# A minibinder for an alphaproteobacterial host attachment protein

The starting design was an 81-residue minibinder that laid its second and third helices against the target, a host attachment protein from Alphaproteobacteria (possibly one domain of it). All structures and outcomes here were computed, not measured.

Target: MTERPKLPHEGMVLVSDGRKALLLRNAGNEIDWNLTVDKVLEVPDNPPTAEQGTDKPGRAFASDGARSAVGQTDWHDLAEASFAGDVAKAFEQAAAQAKAVIVVAPPRTLAELRRQFSPPFKARIVAEVDKDLTRHPVHDIEKHLRAEP

Starting design: MSELMLRILEEIIEEVDLEGMSEEEKIRILAKRLYDRLESIIFEKYKDDFSAYVEYYIYLQEAYPEIRRFVREYLEEEEEQ

A model of the two together, with the target as the first chain:
Amino acid sequence: MTERPKLPHEGMVLVSDGRKALLLRNAGNEIDWNLTVDKVLEVPDNPPTAEQGTDKPGRAFASDGARSAVGQTDWHDLAEASFAGDVAKAFEQAAAQAKAVIVVAPPRTLAELRRQFSPPFKARIVAEVDKDLTRHPVHDIEKHLRAEP
Amino acid sequence: MSELMLRILEEIIEEVDLEGMSEEEKIRILAKRLYDRLESIIFEKYKDDFSAYVEYYIYLQEAYPEIRRFVREYLEEEEEQ
Repeated sequence: MTERPKLPHEGMVLVSDGRKALLLRNAGNEIDWNLTVDKVLEVPDNPPTAEQGTDKPGRAFASDGARSAVGQTDWHDLAEASFAGDVAKAFEQAAAQAKAVIVVAPPRTLAELRRQFSPPFKARIVAEVDKDLTRHPVHDIEKHLRAEP
Repeated sequence: MSELMLRILEEIIEEVDLEGMSEEEKIRILAKRLYDRLESIIFEKYKDDFSAYVEYYIYLQEAYPEIRRFVREYLEEEEEQ
């Protein structure tokens, strides 16, 4: 009943898990796929300094040491919450000329991505796969998507 | 790299049936399988380091024409025997 998704030459695949993303491009065709890495995104390990490029005059934040462990936890949570937005923007830009795209991500990440994509871009999504395939080499991701369901 | 590639290529040749195929089709099949095997090796080596895996994968991806050339040269030498 459900047919295998068709991914033409230059079609794109997003594979993400909320902390990292692979933006893949099909250098092959609908019959012989050849997914190649176009772009990679990751959540940064170190937070940007909040005072970098900021002007909060009249107050020294002398409590930087107090935020070492807790601040890193808060930063990771904040970075992950904003990551889907960064990924969606980058993917929509990278795939601006693609006639068909596939989106692969765990359910929470997928839902966030769908909220970020423009309606015209969503019309080009030929398949959504709610799995974390970032734990596989690219050729296995390719096999998985071609073999569906 | 070239000794690893030769070893892997010889294993692939024992696994596939190339009878009746043109030389270009043989090169395409063998080069793709060799490429996939090399990617698997890189992935296993760096499966706990996503940045390293991607860096080496991109390097491998850029080397695909060299992998095709390696396979072509192997097949040409085999014909001389």

Helix 2 met the target's R135–H139 segment, where a loop enters a helix. Helix 3 lay mainly across target strand residues, including L22, V37 and V40. Below, residues are the binder's unless marked as the target's.

## E39K+S40D+F50W+V54I

In helix 2, E39 hydrogen-bonded to the backbone of target V138 and H139, and both E39 and S40 bonded to that histidine's side chain. In helix 3, F50 covered target K20, L22, V40 and E42, while V54 touched target V40. The candidate ranked worse than the start. It could not be placed reliably, perhaps because lysine cannot accept the hydrogen bonds that glutamate did.

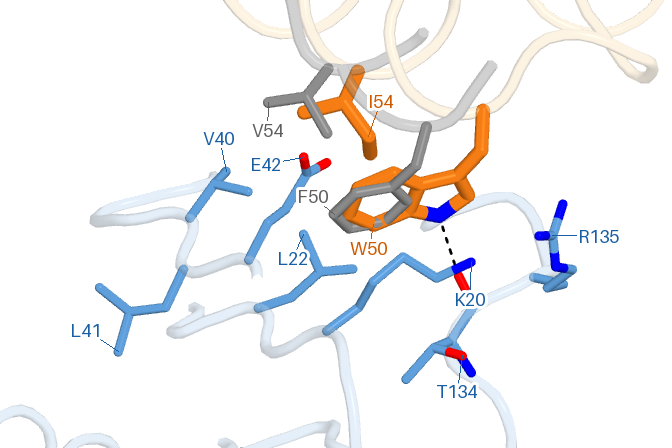
F50W+V54I near target K20, L22, V40 and E42, with old side chains gray, new ones orange and target residues blue. Throughout, dashed lines are the polar contacts of just the one model drawn; some don't hold up in repeat predictions, and the text doesn't count them.

## E39A+S51P

E39 also rested against target P137, while S51 in helix 3 grazed target E42. The pair was predicted to weaken binding. No dependable pose emerged; losing the carboxylate or straining the helix with proline could each account for that.

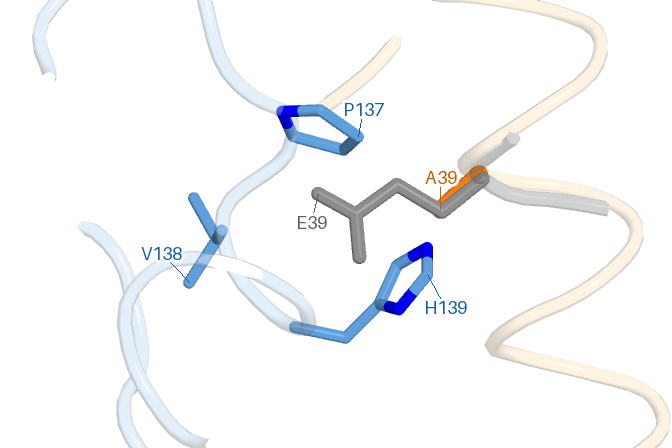
E39A beside target P137, V138 and H139.

## Y35K

Y35, in helix 2, had no lasting target contact. This candidate ranked far better and became the working design. K35 hydrogen-bonded to target N34, K32 settled against the same residue, and R28 gained a salt bridge to target D32, although E39 lost its bond to the target H139 side chain. A flexible lysine probably let this end of the helix engage the polar loop.

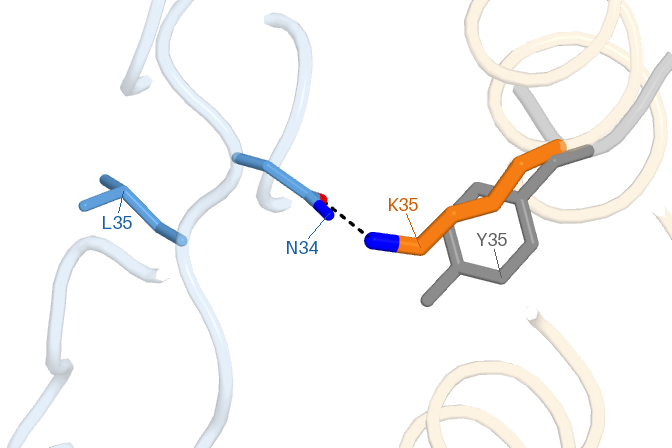
Y35K beside target N34 and L35.

## F50S

F50 lay over target K20, L22, V40 and E42. Serine there was predicted to destabilize the complex. S50 hydrogen-bonded to target K20, but the ring's packing disappeared and V54 lost touch with target L22. A polar contact apparently could not replace broad nonpolar coverage.

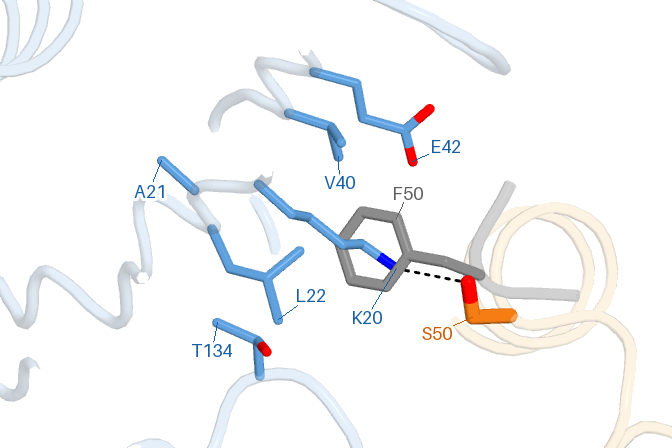
F50S among target K20, L22, V40 and E42.

## Y64Q

Y64, in helix 3, only brushed target N34. With glutamine the candidate ranked about the same and was not kept. Q64 was equally peripheral, and a new bond from Q61 to target N34 may have offset contacts lost by K32 and K35.

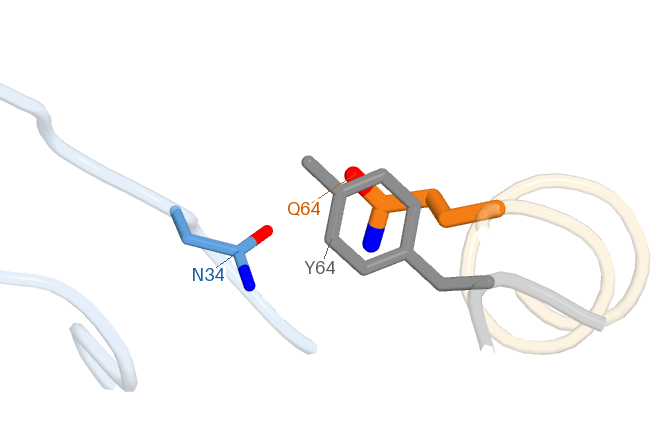
Y64Q beside target N34.

## Y64S

The same tyrosine at the edge of target N34 next became serine. The candidate was predicted to bind far worse. S64 made no lasting contact, K35 lost its bond to target N34, and V54 left target L22. Since glutamine had also cost the K35 bond, the contacts do not readily explain so large a drop.

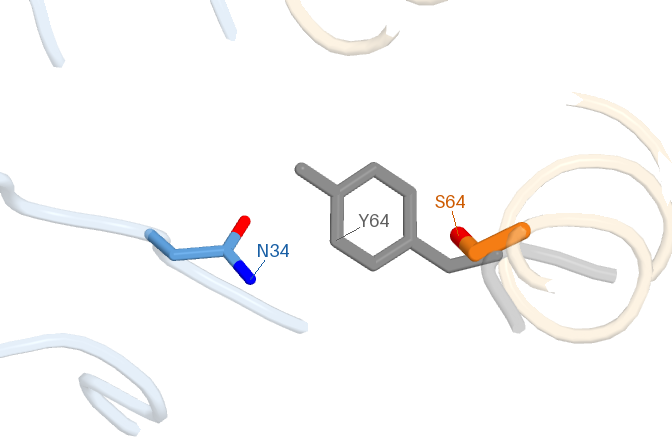
Y64S beside target N34.

## E39T+S40N+Y53F+Y57I

E39, Y53 and Y57 all hydrogen-bonded to the target backbone: E39 at V138 and H139, Y53 at V138, and Y57 at L35. S40 bonded to target H139. Replacing all four ranked far worse, with no trustworthy pose. Removing a carboxylate and both tyrosine hydroxyls plausibly released too many anchors at once.

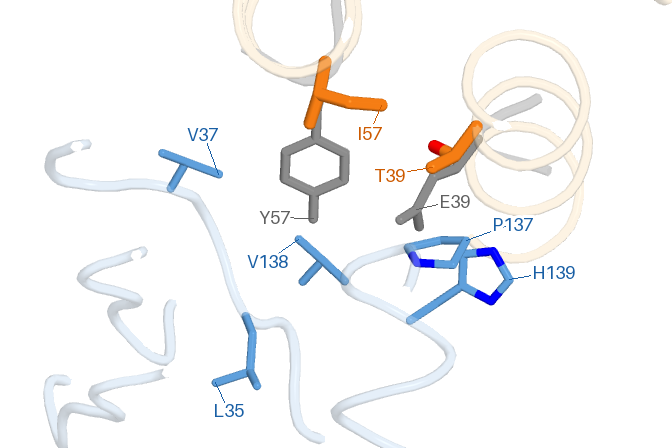
E39T+Y57I with target L35, V37 and P137–H139.

## R28M+K32E+K35E+Y57F

R28 and K32 formed salt bridges with target D32 and E142, respectively; K35 bonded to target N34, and Y57 to the target L35 backbone. The substitutions were predicted to weaken binding. F57 still lay against target V37 and V138, but all three new helix 2 residues disengaged. Removing positive charge near the target's acids was the likelier cause.

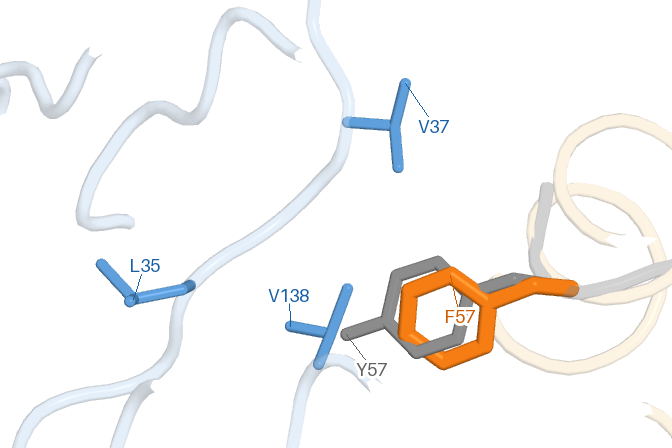
Y57F near target L35, V37 and V138.

## D36S+K47L+I58W+Y64H

D36 leaned on target H139, I58 on target V37, and Y64 lightly on target N34; the loop residue K47 had no steady partner. This candidate ranked far worse. Its placement was uncertain, so crowding by the bulky W58 is only one possible reason.

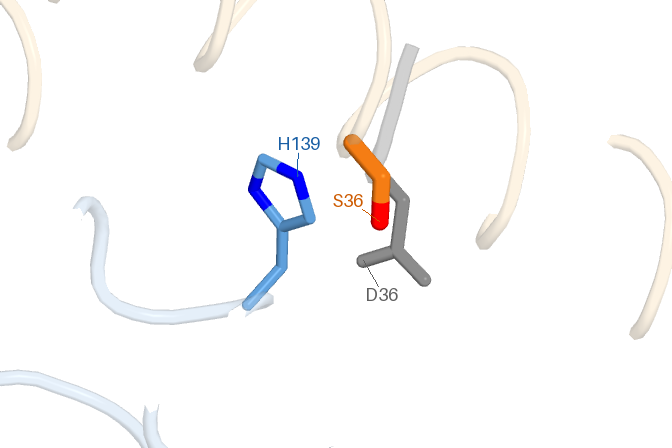
D36S beside target H139.

## D36Q+E39L

D36 touched target H139 and sat near the like-charged target E142, while E39 held the backbone of target V138 and H139. The pair was predicted to destabilize the complex greatly, and no reliable arrangement was found. Any relief of repulsion was probably outweighed by losing the hydrogen bonds at position 39.

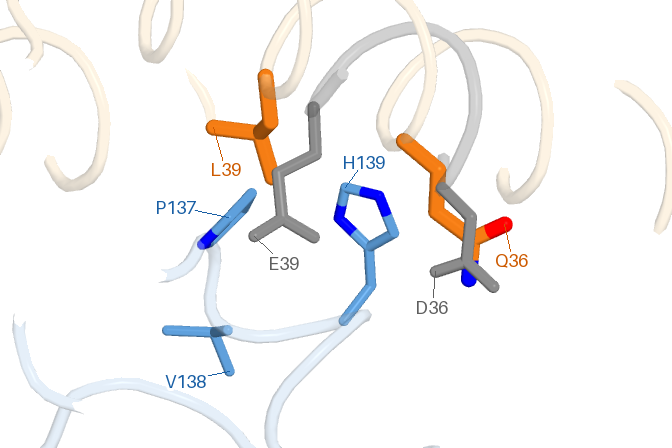
D36Q+E39L with target P137, V138 and H139.

## D36S+F43D

Along helix 2, D36 contacted target H139 and F43 covered target R135, H136 and P137. The candidate was predicted to bind far worse. It found no convincing pose. Aspartate would offer that loop little packing surface, though D36S may also have contributed.

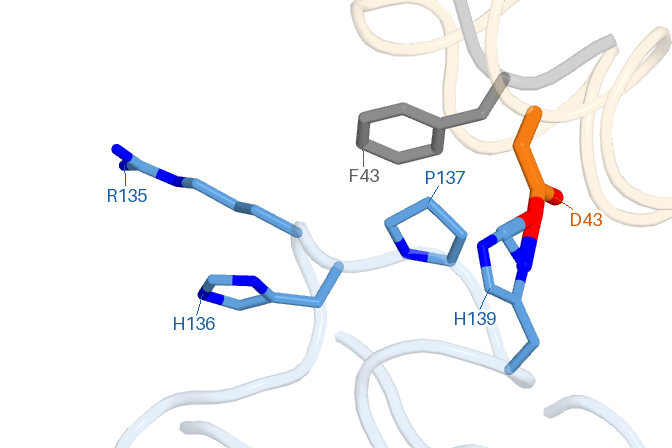
F43D with target R135–P137 and H139.

## F43W+Y57Q

F43 rested on the target's R135–P137 loop; Y57 touched target V37 and V138 and bonded to the target L35 backbone. Predicted binding was essentially unchanged, and the working design stayed. W43 kept the loop contacts and E39 regained its bond to the target H139 side chain, while Q57 touched only target V138. Gains and losses may have cancelled.

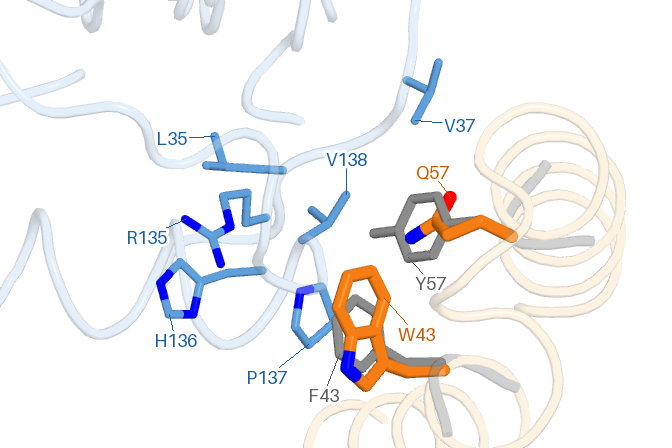
F43W+Y57Q with target L35, V37 and R135–V138.

## F43W+Y57F

F43 on the target loop again became tryptophan, while Y57, against target V37 and V138, became phenylalanine. This candidate ranked better and became the working design. W43 held the loop and E39 again bonded to the target H139 side chain. F57 gave up the backbone bond but kept both valines. Only position 57 differed from the previous candidate, suggesting that a nonpolar ring suited these valines better than an amide.

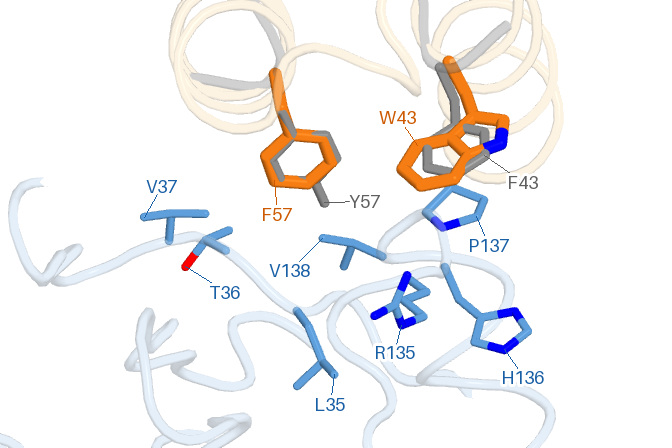
F43W+Y57F with target L35–V37 and R135–V138.

## M1S+E39D+S40G+S51D

M1 had no steady contact. E39 bonded to target V138 and H139, S40 to target H139, and S51 to target E42. Together the substitutions were predicted to strengthen binding, and all were carried forward. D39 preserved the hydrogen bonds, G40 only skimmed target H139, and K35 gained a bond to the target L35 backbone. D51 brought like charge near target E42. Shorter residues at 39 and 40 may have seated the helix more snugly, but no substitution was isolated.

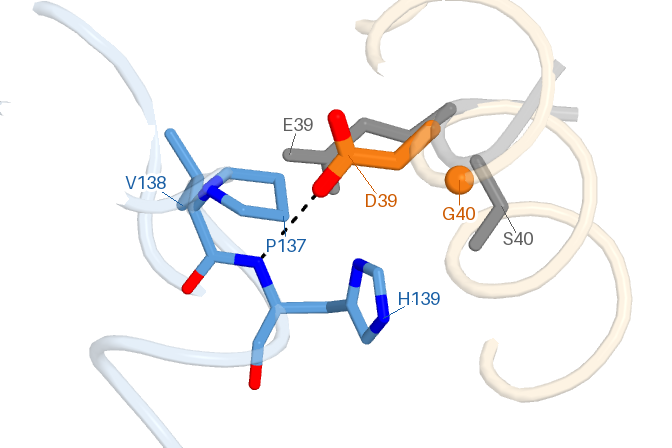
E39D+S40G beside target P137, V138 and H139.

## D36I+D51A+F57A+Q61H

D36 and D51 lay near target E142 and E42, respectively. F57 covered target V37 and V138, and Q61 bonded to the target V37 backbone. The candidate ranked far worse and could not be placed with confidence. Losing the ring and the glutamine likely cost more than removing charge repulsion could repay.

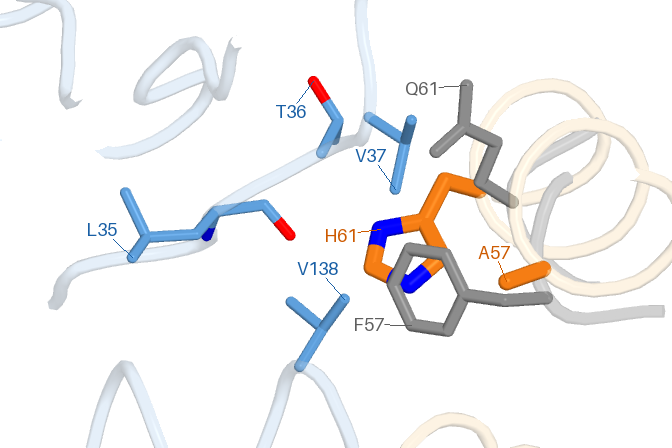
F57A+Q61H with target L35–V37 and V138.

## F57D

F57 spanned target V37 and V138. Aspartate here was predicted to weaken binding sharply. D57 scarcely reached either valine, and K35 lost its bond to the target L35 backbone. A short, charged side chain seems poorly matched to this hydrophobic patch.

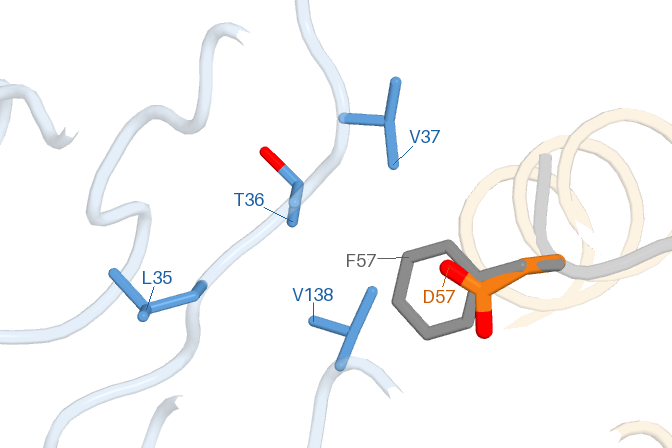
F57D beside target L35–V37 and V138.

## R28N+K32L+V54E+I58F

R28 and K32 paired with target D32 and E142, while V54 and I58 touched target L22 and V37. The candidate was predicted to bind far worse, and its pose was unresolved. Lost salt bridges, or a charge placed against target L22, could have been responsible.

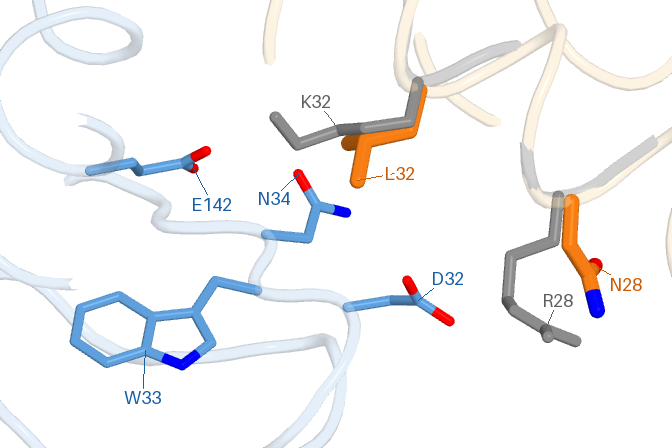
R28N+K32L, overlaid on the earlier design's pose, near target D32–N34 and E142.

## Y53W

Y53 nestled against target P137 and hydrogen-bonded to the target V138 backbone. Tryptophan ranked far worse. No reliable pose remained, probably because the larger ring lacked the hydroxyl and fitted the site poorly.

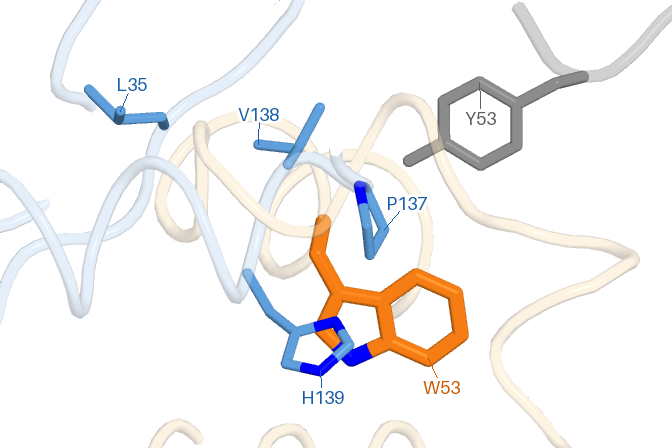
Y53W, overlaid on the earlier design's pose, near target L35 and P137–H139.

## The final design and what the target favors

The best design carried M1S+Y35K+E39D+S40G+F43W+S51D+Y57F. It ranked far better than the start and had a confidently predicted interface.

Final design: SSELMLRILEEIIEEVDLEGMSEEEKIRILAKRLKDRLDGIIWEKYKDDFDAYVEYFIYLQEAYPEIRRFVREYLEEEEEQ

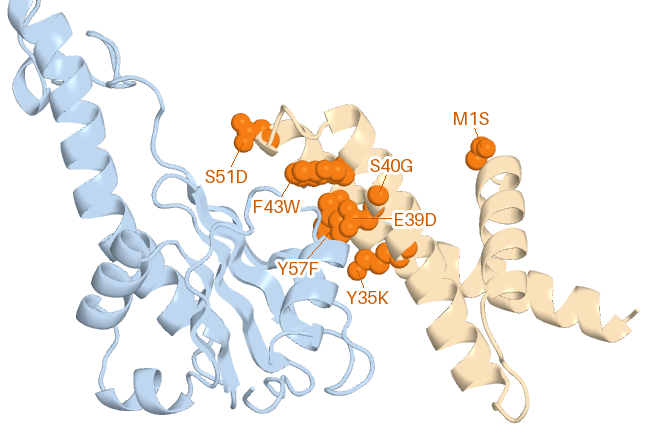
The final complex, with the target pale blue, the binder pale orange and side chains that differ from the start as orange spheres.

On helix 2, the predictions favor lysine at 35, the one isolated gain, with basic residues at 28 and 32 facing target D32 and E142. They also favor a carboxylate at 39 for the backbone of target V138 and H139, and an aromatic ring at 43 for the neighboring loop. Apart from lysine 35, these preferences rest on combined substitutions.

On helix 3, they favor phenylalanine at 50 over the target's strands, tyrosine at 53 for the target V138 backbone, and phenylalanine at 57 across target V37 and V138. V54, I58 and Q61 completed that face but were never changed alone. The predictions argue against serine at 50 or 64, tryptophan at 53, aspartate at 57, and combinations that remove the acid at 36 or 39.